# Side-chain replacements in an antibody against a Zn(2+)-responsive transcriptional regulator

The target was a Zn(2+)-responsive transcriptional regulator from Gammaproteobacteria.

Target sequence: MYKIGELAKLSGLTVETLHFYERKGLLVPTARGENLYRMYSKQDLARLRFIQRAKQAGLSIKDILELLTLREHAETASCNDVSNVVGQKLAKVQQQLAELKAFETTLKTLHDACCGGEESARSCSILKALDDAIE

Starting antibody Fv, with each chain numbered sequentially: VH: EVQLVQSGAEVKKPGESLKISCKGSGYKSTRYYIGWVRQMPGKGLEWMGDIFTQYSATYYSEKFKVQVTISADKSISTAYLQWSSLKASDTAMYYCAREDSLEVLSYDYWGQGTLVTVSS VL: DIVMTQTPLSLSVTPGQPASISCRSSQSLLQDFGEEDLHWYLQKPGQSPQLLIYEASKRYEGVPDRFSGSGSGTDFTLKISRVEAEDVGVYYCMQDLGRPPTFGQGTKVEIK

Structure prediction before any mutation:
């Protein structure tokens, strides 16, 4: 089990960020506790790693909480309702992927225009291609 | 619609105990915080502590952690603020507040306040 | 604890004129998801506080568009473009990035 300082070190987050996560419900307080001075489990670390991945994929706090509490909604929702929630998050992630792919293509085009020589950067084919694209 | 209704005004003497309540309605989940805020006469707002009602997990401001007890009964959607021995300096207005939804992530619903007067 | 400092502590405004309230925190309020964890409340005379602005700049539902929030890091501002009689009261900033959450001292706004 981990103290909050150890959890912060293992997750790469600050203690302040972990307190923020607890206040917003991303990191759920341990049952039957009287305060926030708790030991944390490996399951808590896995939850933090999921939160970090989802954040990197462009999901909001609300999006992440909906995913983390999906099991709690299953008692009152149809399978189609659950599928719609997951589908909405999937669409957000797919949009981010498409935007990154488009910019990857742009950078490849600029990179492929480079001759790679030792000539001045002013005459570099990448910079010329960028100047033309901006025009 | 979310509402927080607090118990009525109290007039007490130093040394007496007191428990005031904050009853919520218009929501189903027990996954929320109820916070308590003190306002002394003519003064600003002071955060006292909160409780996550699903697990009865409490956090207190250092100033208040030995002076009051925060508790909740989730079966009736009610949070409590309790003193074992009141002092004249506890004379104040006490508010409860709740985060409404995951979207706002702030105290957007407040009780009407409970005035506590402690005098000999 | 994060200290919140408001200026001015009192403001007397001619009806229809703008008002501006500053809030400074002792440390950055930028949270991990890129939002500022700073909120503004109004307490009208004899009433409970009510939320005006959350996450520094987001107007709560039902709040008139004459209220706006701005700022980042440690410096935040609440602006009222045209003060009306119903805007009288005490304005508080609050942070809830750290625990405990903390309020500013309050700014009393009056009509002169």
């Amino acid at each position: 089990m981990y103290k909050i300082g150890e959890l912060a070190k293992l997750s790469g987050l600050t203690v302040e960020t972990l307190h923020f996560y607890e206040r917003k419900g991303l990191l759920v307080p341990t049952a039957r506790g009287e305060n926030l001075y708790r030991m944390y489990s490996k399951q808590d670390l896995a939850r933090l790693r999921f939160i970090q991945r989802a954040k990197q994929a462009g999901l909001s706090i609300k999006d992440i909480l909906e995913l983390l509490t999906l099991r709690e909604h299953a008692e009152t929702a149809s399978c189609n309702d659950v599928s719609n929630v997951v589908g909405q998050k999937l669409a957000k992630v797919q949009q981010q992927l498409a935007e990154l792919k488009a910019f990857e293509t742009t950078l490849k085009t600029l990179h492929d225009a480079c001759c790679g020589g030792e000539e001045s950067a002013r005459s570099c084919s990448i910079l010329k291609a960028l100047d033309d694209a901006i025009e | 619609e979310v509402q927080l209704v607090q118990s009525g005004a109290e007039v007490k003497k130093p040394g007496e105990s007191l428990k005031i309540s904050c009853k919520g309605s218009g929501y189903k989940s027990t996954r929320y915080y109820i916070g308590w805020v003190r306002q002394m006469p003519g003064k600003g707002l002071e955060w006292m502590g909160d409780i996550f009602t699903q697990y009865s997990a409490t956090y207190y401001s250092e100033k208040f952690k030995v002076q009051v007890t925060i508790s909740a009964d989730k079966s009736i959607s009610t949070a409590y603020l309790q003193w074992s021995s009141l002092k004249a300096s506890d004379t104040a207005m006490y508010y409860c507040a709740r985060e409404d939804s995951l979207e706002v992530l702030s105290y957007d619903y407040w009780g009407q306040g409970t005035l506590v007067t402690v005098s000999s | 604890d994060i200290v919140m400092t408001q200026t001015p502590l009192s403001l007397s405004v001619t009806p229809g004129q703008p008002a501006s309230i500053s809030c400074r925190s002792s440390q950055s309020l930028l949270q991990d998801f890129g939002e500022e964890d700073l909120h503004w409340y109004l307490q009208k005379p004899g009433q409970s506080p009510q939320l005006l602005i959350y996450e520094a700049s987001k107007r709560y539902e039902g709040v008139p568009d004459r209220f706006s929030g701005s700022g980042s890091g440690t410096d935040f501002t609440l602006k009222i473009s045209r003060v009306e009689a119903e805007d009288v009261g005490v304005y508080y900033c609050m942070q809830d990035l750290g625990r405990p959450p903390t309020f500013g001292q309050g700014t009393k706004v009056e009509i002169k």

All structures and binding effects reported here were computed; none were measured.

## Round 1

After heavy-chain L102->I, E103->W and L105->Y, all in CDR-H3, the predicted interface was far less stable. L102 had rested against target L65, and L105 against target K24 and I61, while E103 only grazed target K62. The variant could not be placed reliably; added aromatic bulk may have crowded the loop. The starting design remained the current lead.

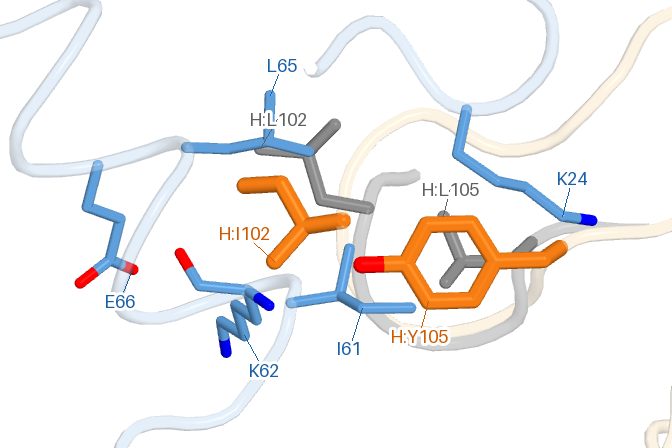
Heavy-chain L105->Y and L102->I are overlaid on the earlier pose, with old side chains gray, new ones orange, and target K24, I61, K62, L65 and E66 blue. Throughout, dashed lines are the polar contacts of just the one model drawn; some don't hold up in repeat predictions, and the text doesn't count them.

## Round 2

Heavy-chain L105->T with light-chain Q31->I was flagged as probably binding far more loosely than the current lead. Q31, in CDR-L1, had lain against target F20. No dependable pose emerged, but both new side chains branch close to the backbone, which may have distorted their loops.

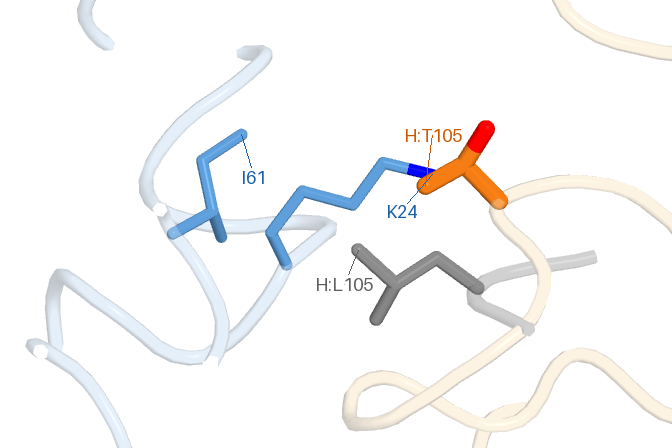
Heavy-chain L105->T is shown with target K24 and I61.

## Round 3

When heavy-chain L105->G and light-chain D37->S were modeled, the complex was about as stable as before, and neither was kept. Glycine preserved the backbone hydrogen bond to target K24 without leucine's packing, while serine gave up a salt bridge to that lysine. Neither original side chain therefore appeared essential.

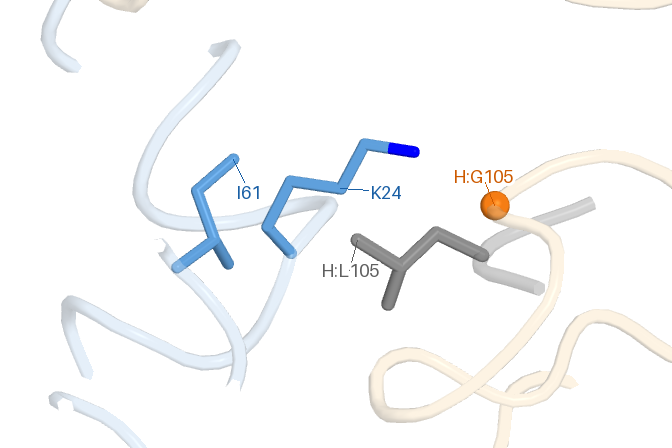
Heavy-chain L105->G is shown with target K24 and I61.

## Round 4

For this binder, heavy-chain R31->Y and F52->Y with light-chain Q31->N were predicted to be binding-neutral and were not retained. Y31, in CDR-H1, removed a positive charge near target R47 and traded a salt bridge with target E72 for contacts with T69 and H73. Y52 largely lost the packing against target V28 and P29, while N31 still met target F20. Gains and losses may have canceled.

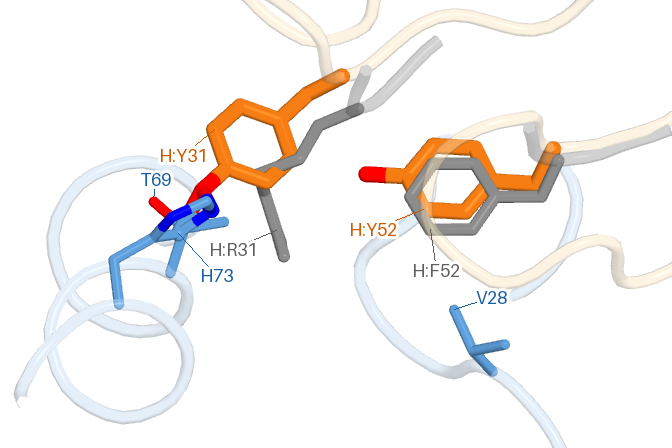
Heavy-chain R31->Y and F52->Y appear with target V28, T69 and H73, with the old binder overlaid on the new pose.

## Round 5

Calculations indicated that heavy-chain Y33->V with light-chain L97->D disfavored complex formation. Y33 had hydrogen-bonded to the target E22 backbone and leaned on R23; L97, in CDR-L3, had contacted target F20. The new arrangement was uncertain, but valine may have been too short, and aspartate poorly suited to a nonpolar ring.

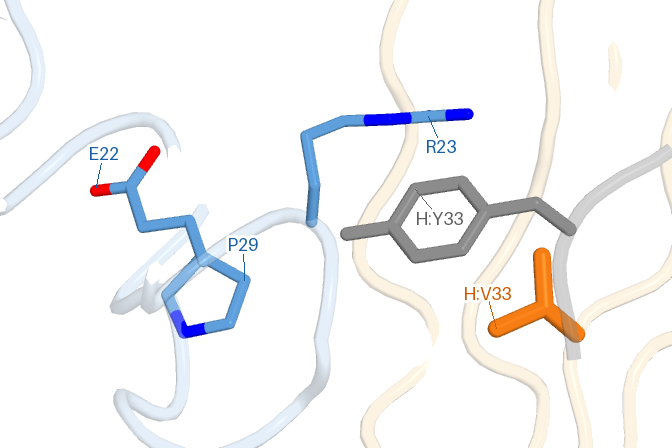
Heavy-chain Y33->V is shown with target E22, R23 and P29.

## Round 6

After heavy-chain S56->Y, Y59->Q and E99->R, the modeled interface was plausibly as stable as before, and the current lead stood. R99, in CDR-H3, exchanged a salt bridge with target K24 for a hydrogen bond to the target R23 backbone, perhaps cushioning the charge reversal. The CDR-H2 positions, 56 and 59, stayed peripheral.

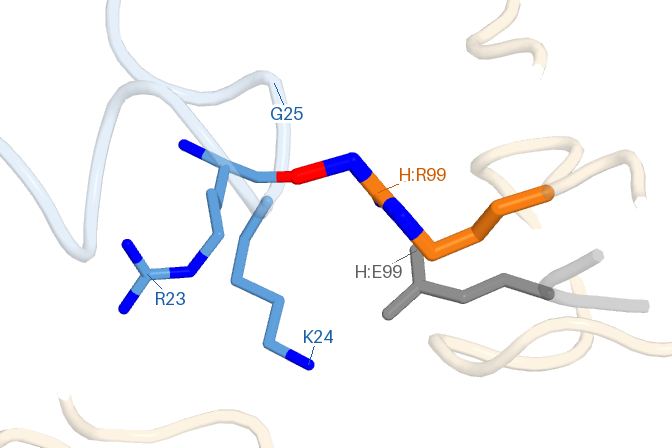
Heavy-chain E99->R is shown with target R23, K24 and G25.

## Round 7

Heavy-chain Y33->W with light-chain F33->H was flagged as probably much looser than the current lead. F33, in CDR-L1, had nestled in a largely hydrophobic target patch including Y21, L26, I61 and I64. No trustworthy pose resulted; either histidine's polarity there or tryptophan's bulk beside target R23 could have been responsible.

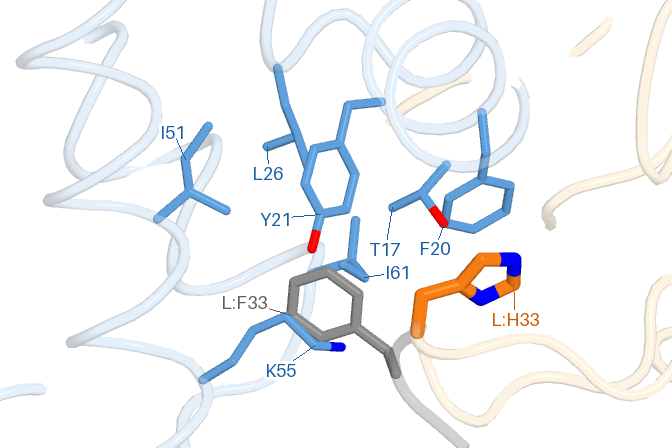
Light-chain F33->H is shown with target Y21, L26, K55 and I61.

## Round 8

When heavy-chain K28->N and light-chain Q31->V were modeled, the complex was strongly destabilized and its geometry left uncertain. K28 had only brushed target T76, making Q31 the likelier cause. Together with rounds 2 and 4, this suggested that an amide suited this spot beside target F20 better than a branched hydrophobe.

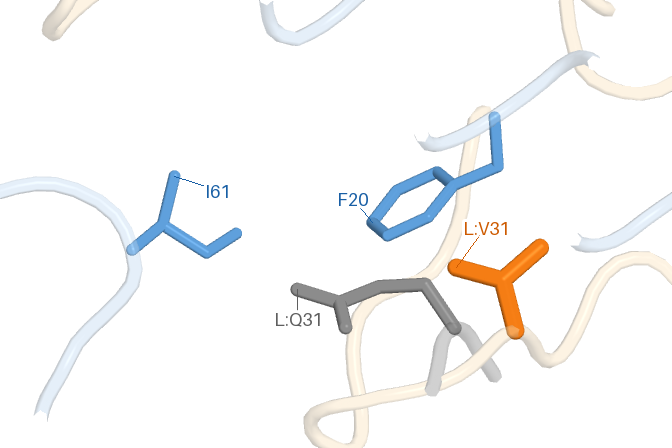
Light-chain Q31->V is shown with target F20 and I61.

## Round 9

Heavy-chain Y33->W and Y107->Q with light-chain R99->S were predicted to hinder binding. All the original residues had bordered target R23: Y33 closely, Y107 marginally and R99 as a like charge. No clear pose emerged. Any relief of repulsion was apparently outweighed, possibly by the oversized tryptophan.

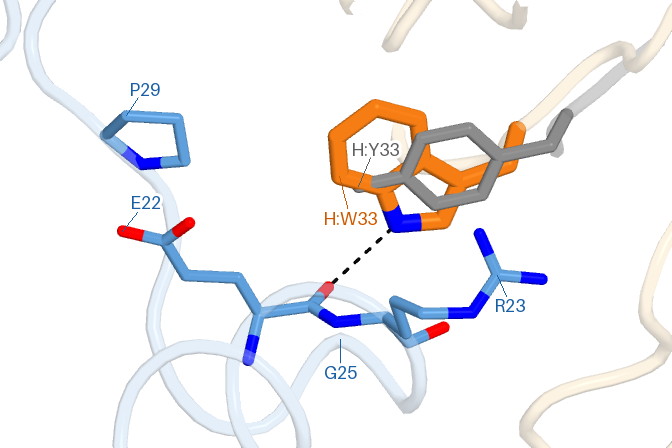
Heavy-chain Y33->W is shown with target E22, R23, G25 and P29.

## Round 10

Calculations indicated that heavy-chain D50->E and L105->V with light-chain F33->L strongly disfavored complex formation. D50, in CDR-H2, had formed a salt bridge with target R23. A longer acid might have misaligned that pair, and leucine might have underfilled the hydrophobic patch, but no reliable structure was available to check.

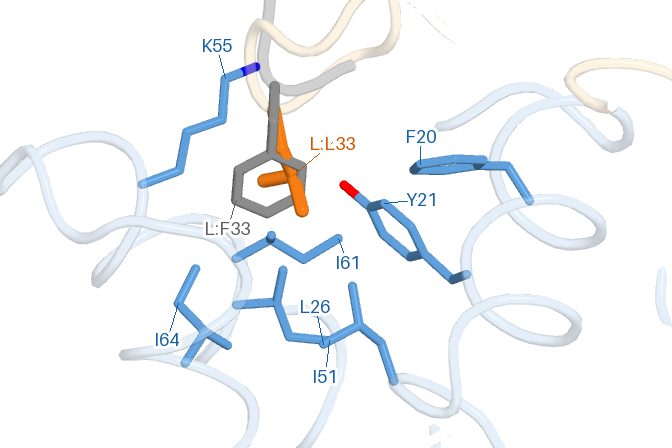
Light-chain F33->L is shown with target Y21, L26, I61 and I64.

## Round 11

After heavy-chain R31->Y with light-chain G98->S and R99->N, the predicted interface was more stable, and this variant became the current lead. Y31 lay against target T69 and E72, replacing the E72 salt bridge with a hydrogen bond. In CDR-L3, N99 hydrogen-bonded to target R23, while S98 made only glancing contact. Removing arginines near target R47 and R23 plausibly eased repulsion, although no replacement was tested alone.

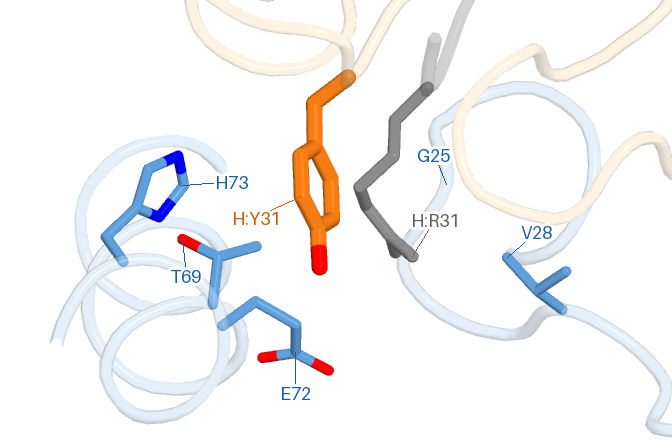
Heavy-chain R31->Y is shown with target T69, E72 and H73.

## Round 12

Heavy-chain Y31->R and E99->A with light-chain L97->F were flagged as probably binding far more loosely than the current lead. Alanine could not maintain E99's salt bridges with target R23 and K24. Arginine may have restored repulsion, and phenylalanine may have crowded target F20, but the pose was unresolved.

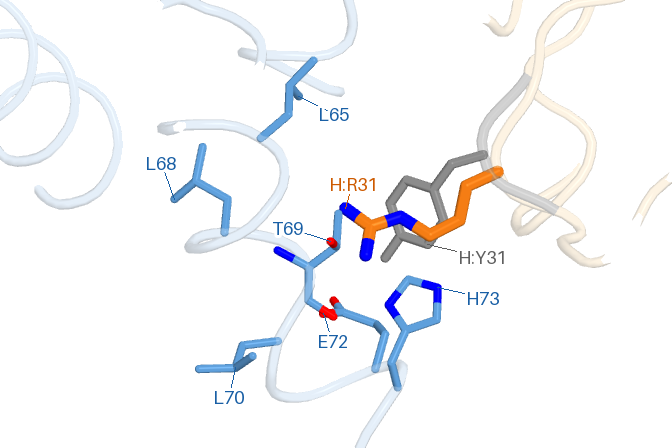
Heavy-chain Y31->R is overlaid on the earlier pose beside target T69, E72 and H73.

## Round 13

When heavy-chain Y31->S and Y33->Q with light-chain F33->E were modeled, the complex was greatly destabilized. The lost rings had contacted target T69 and E72, target R23, and the hydrophobic patch, respectively. No credible placement was found; burying glutamate near target I61 and I64 would probably have been costly.

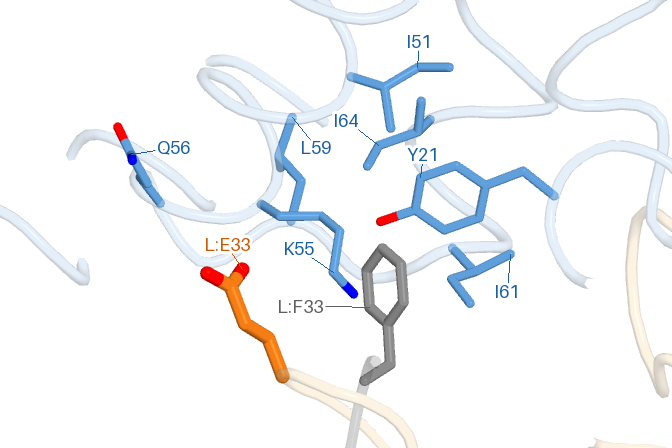
Light-chain F33->E is shown with target Y21, K55, I61 and I64.

## Round 14

Heavy-chain Y59->Q with light-chain D32->W was predicted to hinder binding severely, leaving no settled pose. In the current lead, Y59 touched target R38, while D32 hydrogen-bonded to target Y21 and formed a salt bridge with K55. Because Y59->Q had been tolerated in round 6, losing the compact acid seemed the likelier cause.

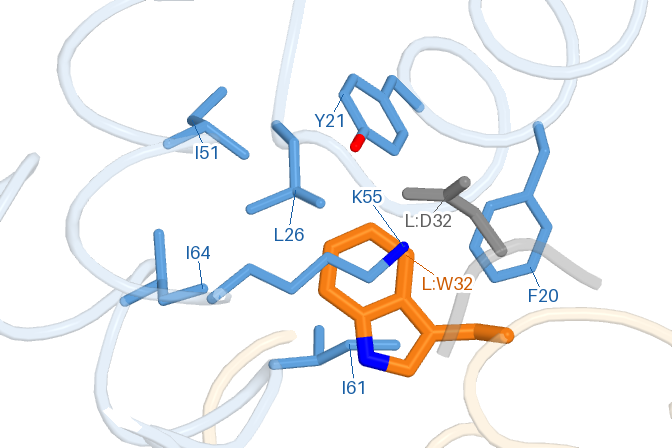
Light-chain D32->W is shown with target F20, Y21 and K55.

## Round 15

Calculations indicated that heavy-chain Y33->F with light-chain Q31->N and N99->R was neutral toward complex formation, so the current lead stood. Heavy-chain F33 lost the hydrogen bond to target E22 but lay against R23 and G25, suggesting that the hydroxyl was dispensable. N31 kept contact with target F20, and R99 returned a like charge beside target R23.

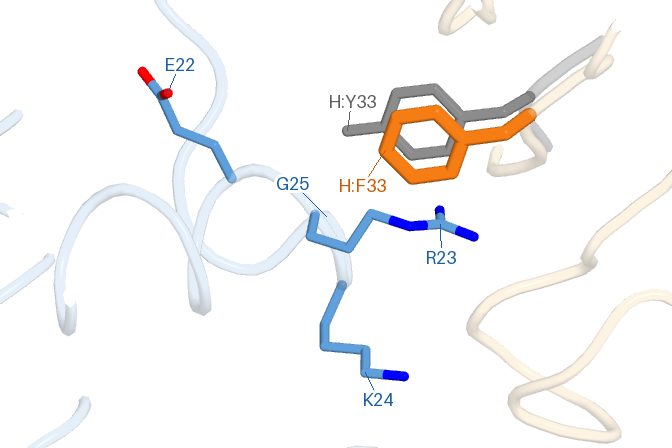
Heavy-chain Y33->F is shown with target E22, R23, K24 and G25.

## Round 16

After heavy-chain Y31->T and L102->N with light-chain F33->L, the computed interface was far less stable. Smaller or more polar side chains may have weakened packing at target T69, L65 and the hydrophobic patch, respectively. Without a dependable pose, the effects could not be separated.

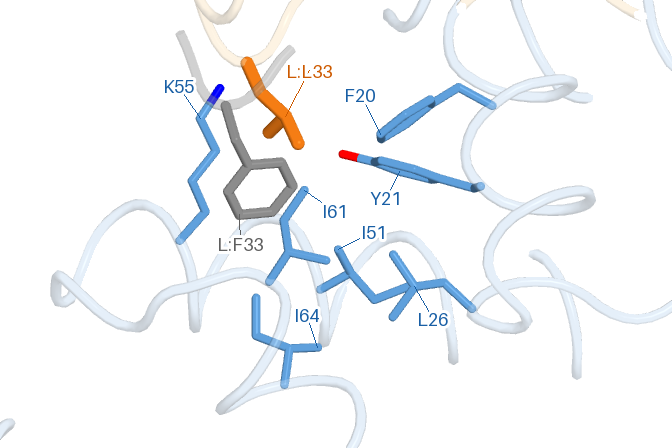
Light-chain F33->L is shown with target Y21, K55, I61 and I64.

## Round 17

Heavy-chain Y33->F with S101->Q was flagged as probably tighter than the current lead, and both replacements were kept. In CDR-H3, S101 had only skimmed the target, whereas Q101 hydrogen-bonded to the target K24 backbone and pressed against K24 and L65. F33 again met target R23 and G25. Glutamine's reach plausibly helped offset the polar bonds that heavy-chain E99 and light-chain N99 lost with target R23, although its contribution was not isolated.

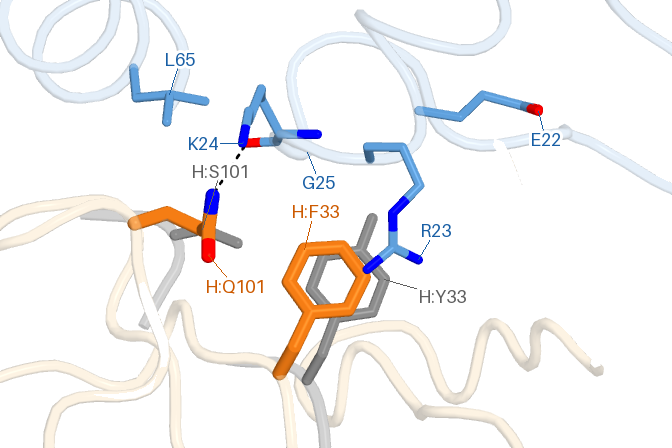
Heavy-chain Y33->F and S101->Q are shown with target E22, R23, K24, G25 and L65.

## Final design

The round 17 variant was the best overall and was predicted to bind far better than the start. It carried heavy-chain R31->Y, Y33->F and S101->Q, and light-chain G98->S and R99->N. Confidence in its modeled interface was moderate.

Final sequence: VH: EVQLVQSGAEVKKPGESLKISCKGSGYKSTYYFIGWVRQMPGKGLEWMGDIFTQYSATYYSEKFKVQVTISADKSISTAYLQWSSLKASDTAMYYCAREDQLEVLSYDYWGQGTLVTVSS VL: DIVMTQTPLSLSVTPGQPASISCRSSQSLLQDFGEEDLHWYLQKPGQSPQLLIYEASKRYEGVPDRFSGSGSGTDFTLKISRVEAEDVGVYYCMQDLSNPPTFGQGTKVEIK

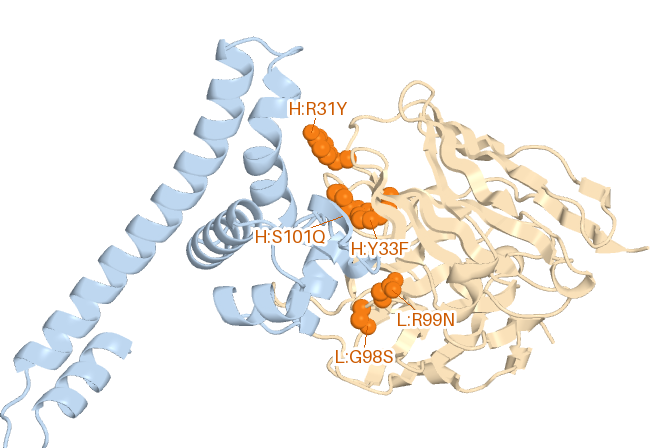
The final complex is shown with the target pale blue, the binder pale orange and side chains that differ from the start as orange spheres.

## What the predictions favored

The predictions favored phenylalanine at light-chain 33, against target Y21, L26, I61 and I64, and aspartate at light-chain 32, engaging target Y21 and K55. Target F20 was best met by an amide at light-chain 31 and leucine at light-chain 97.

Target R23 and K24 paired with acids, notably heavy-chain D50 and light-chain D96. Nearby, the favored heavy chain offered phenylalanine or tyrosine at 33, glutamine at 101 and leucine at 102, with tyrosine at 31 reaching target T69 and E72.

Because replacements always came in groups, the features to avoid were inferred: loss of light-chain D32 or F33, valine or isoleucine at light-chain 31, tryptophan or nonaromatic residues at heavy-chain 33 and, more tentatively, positive charges beside target R23 and R47.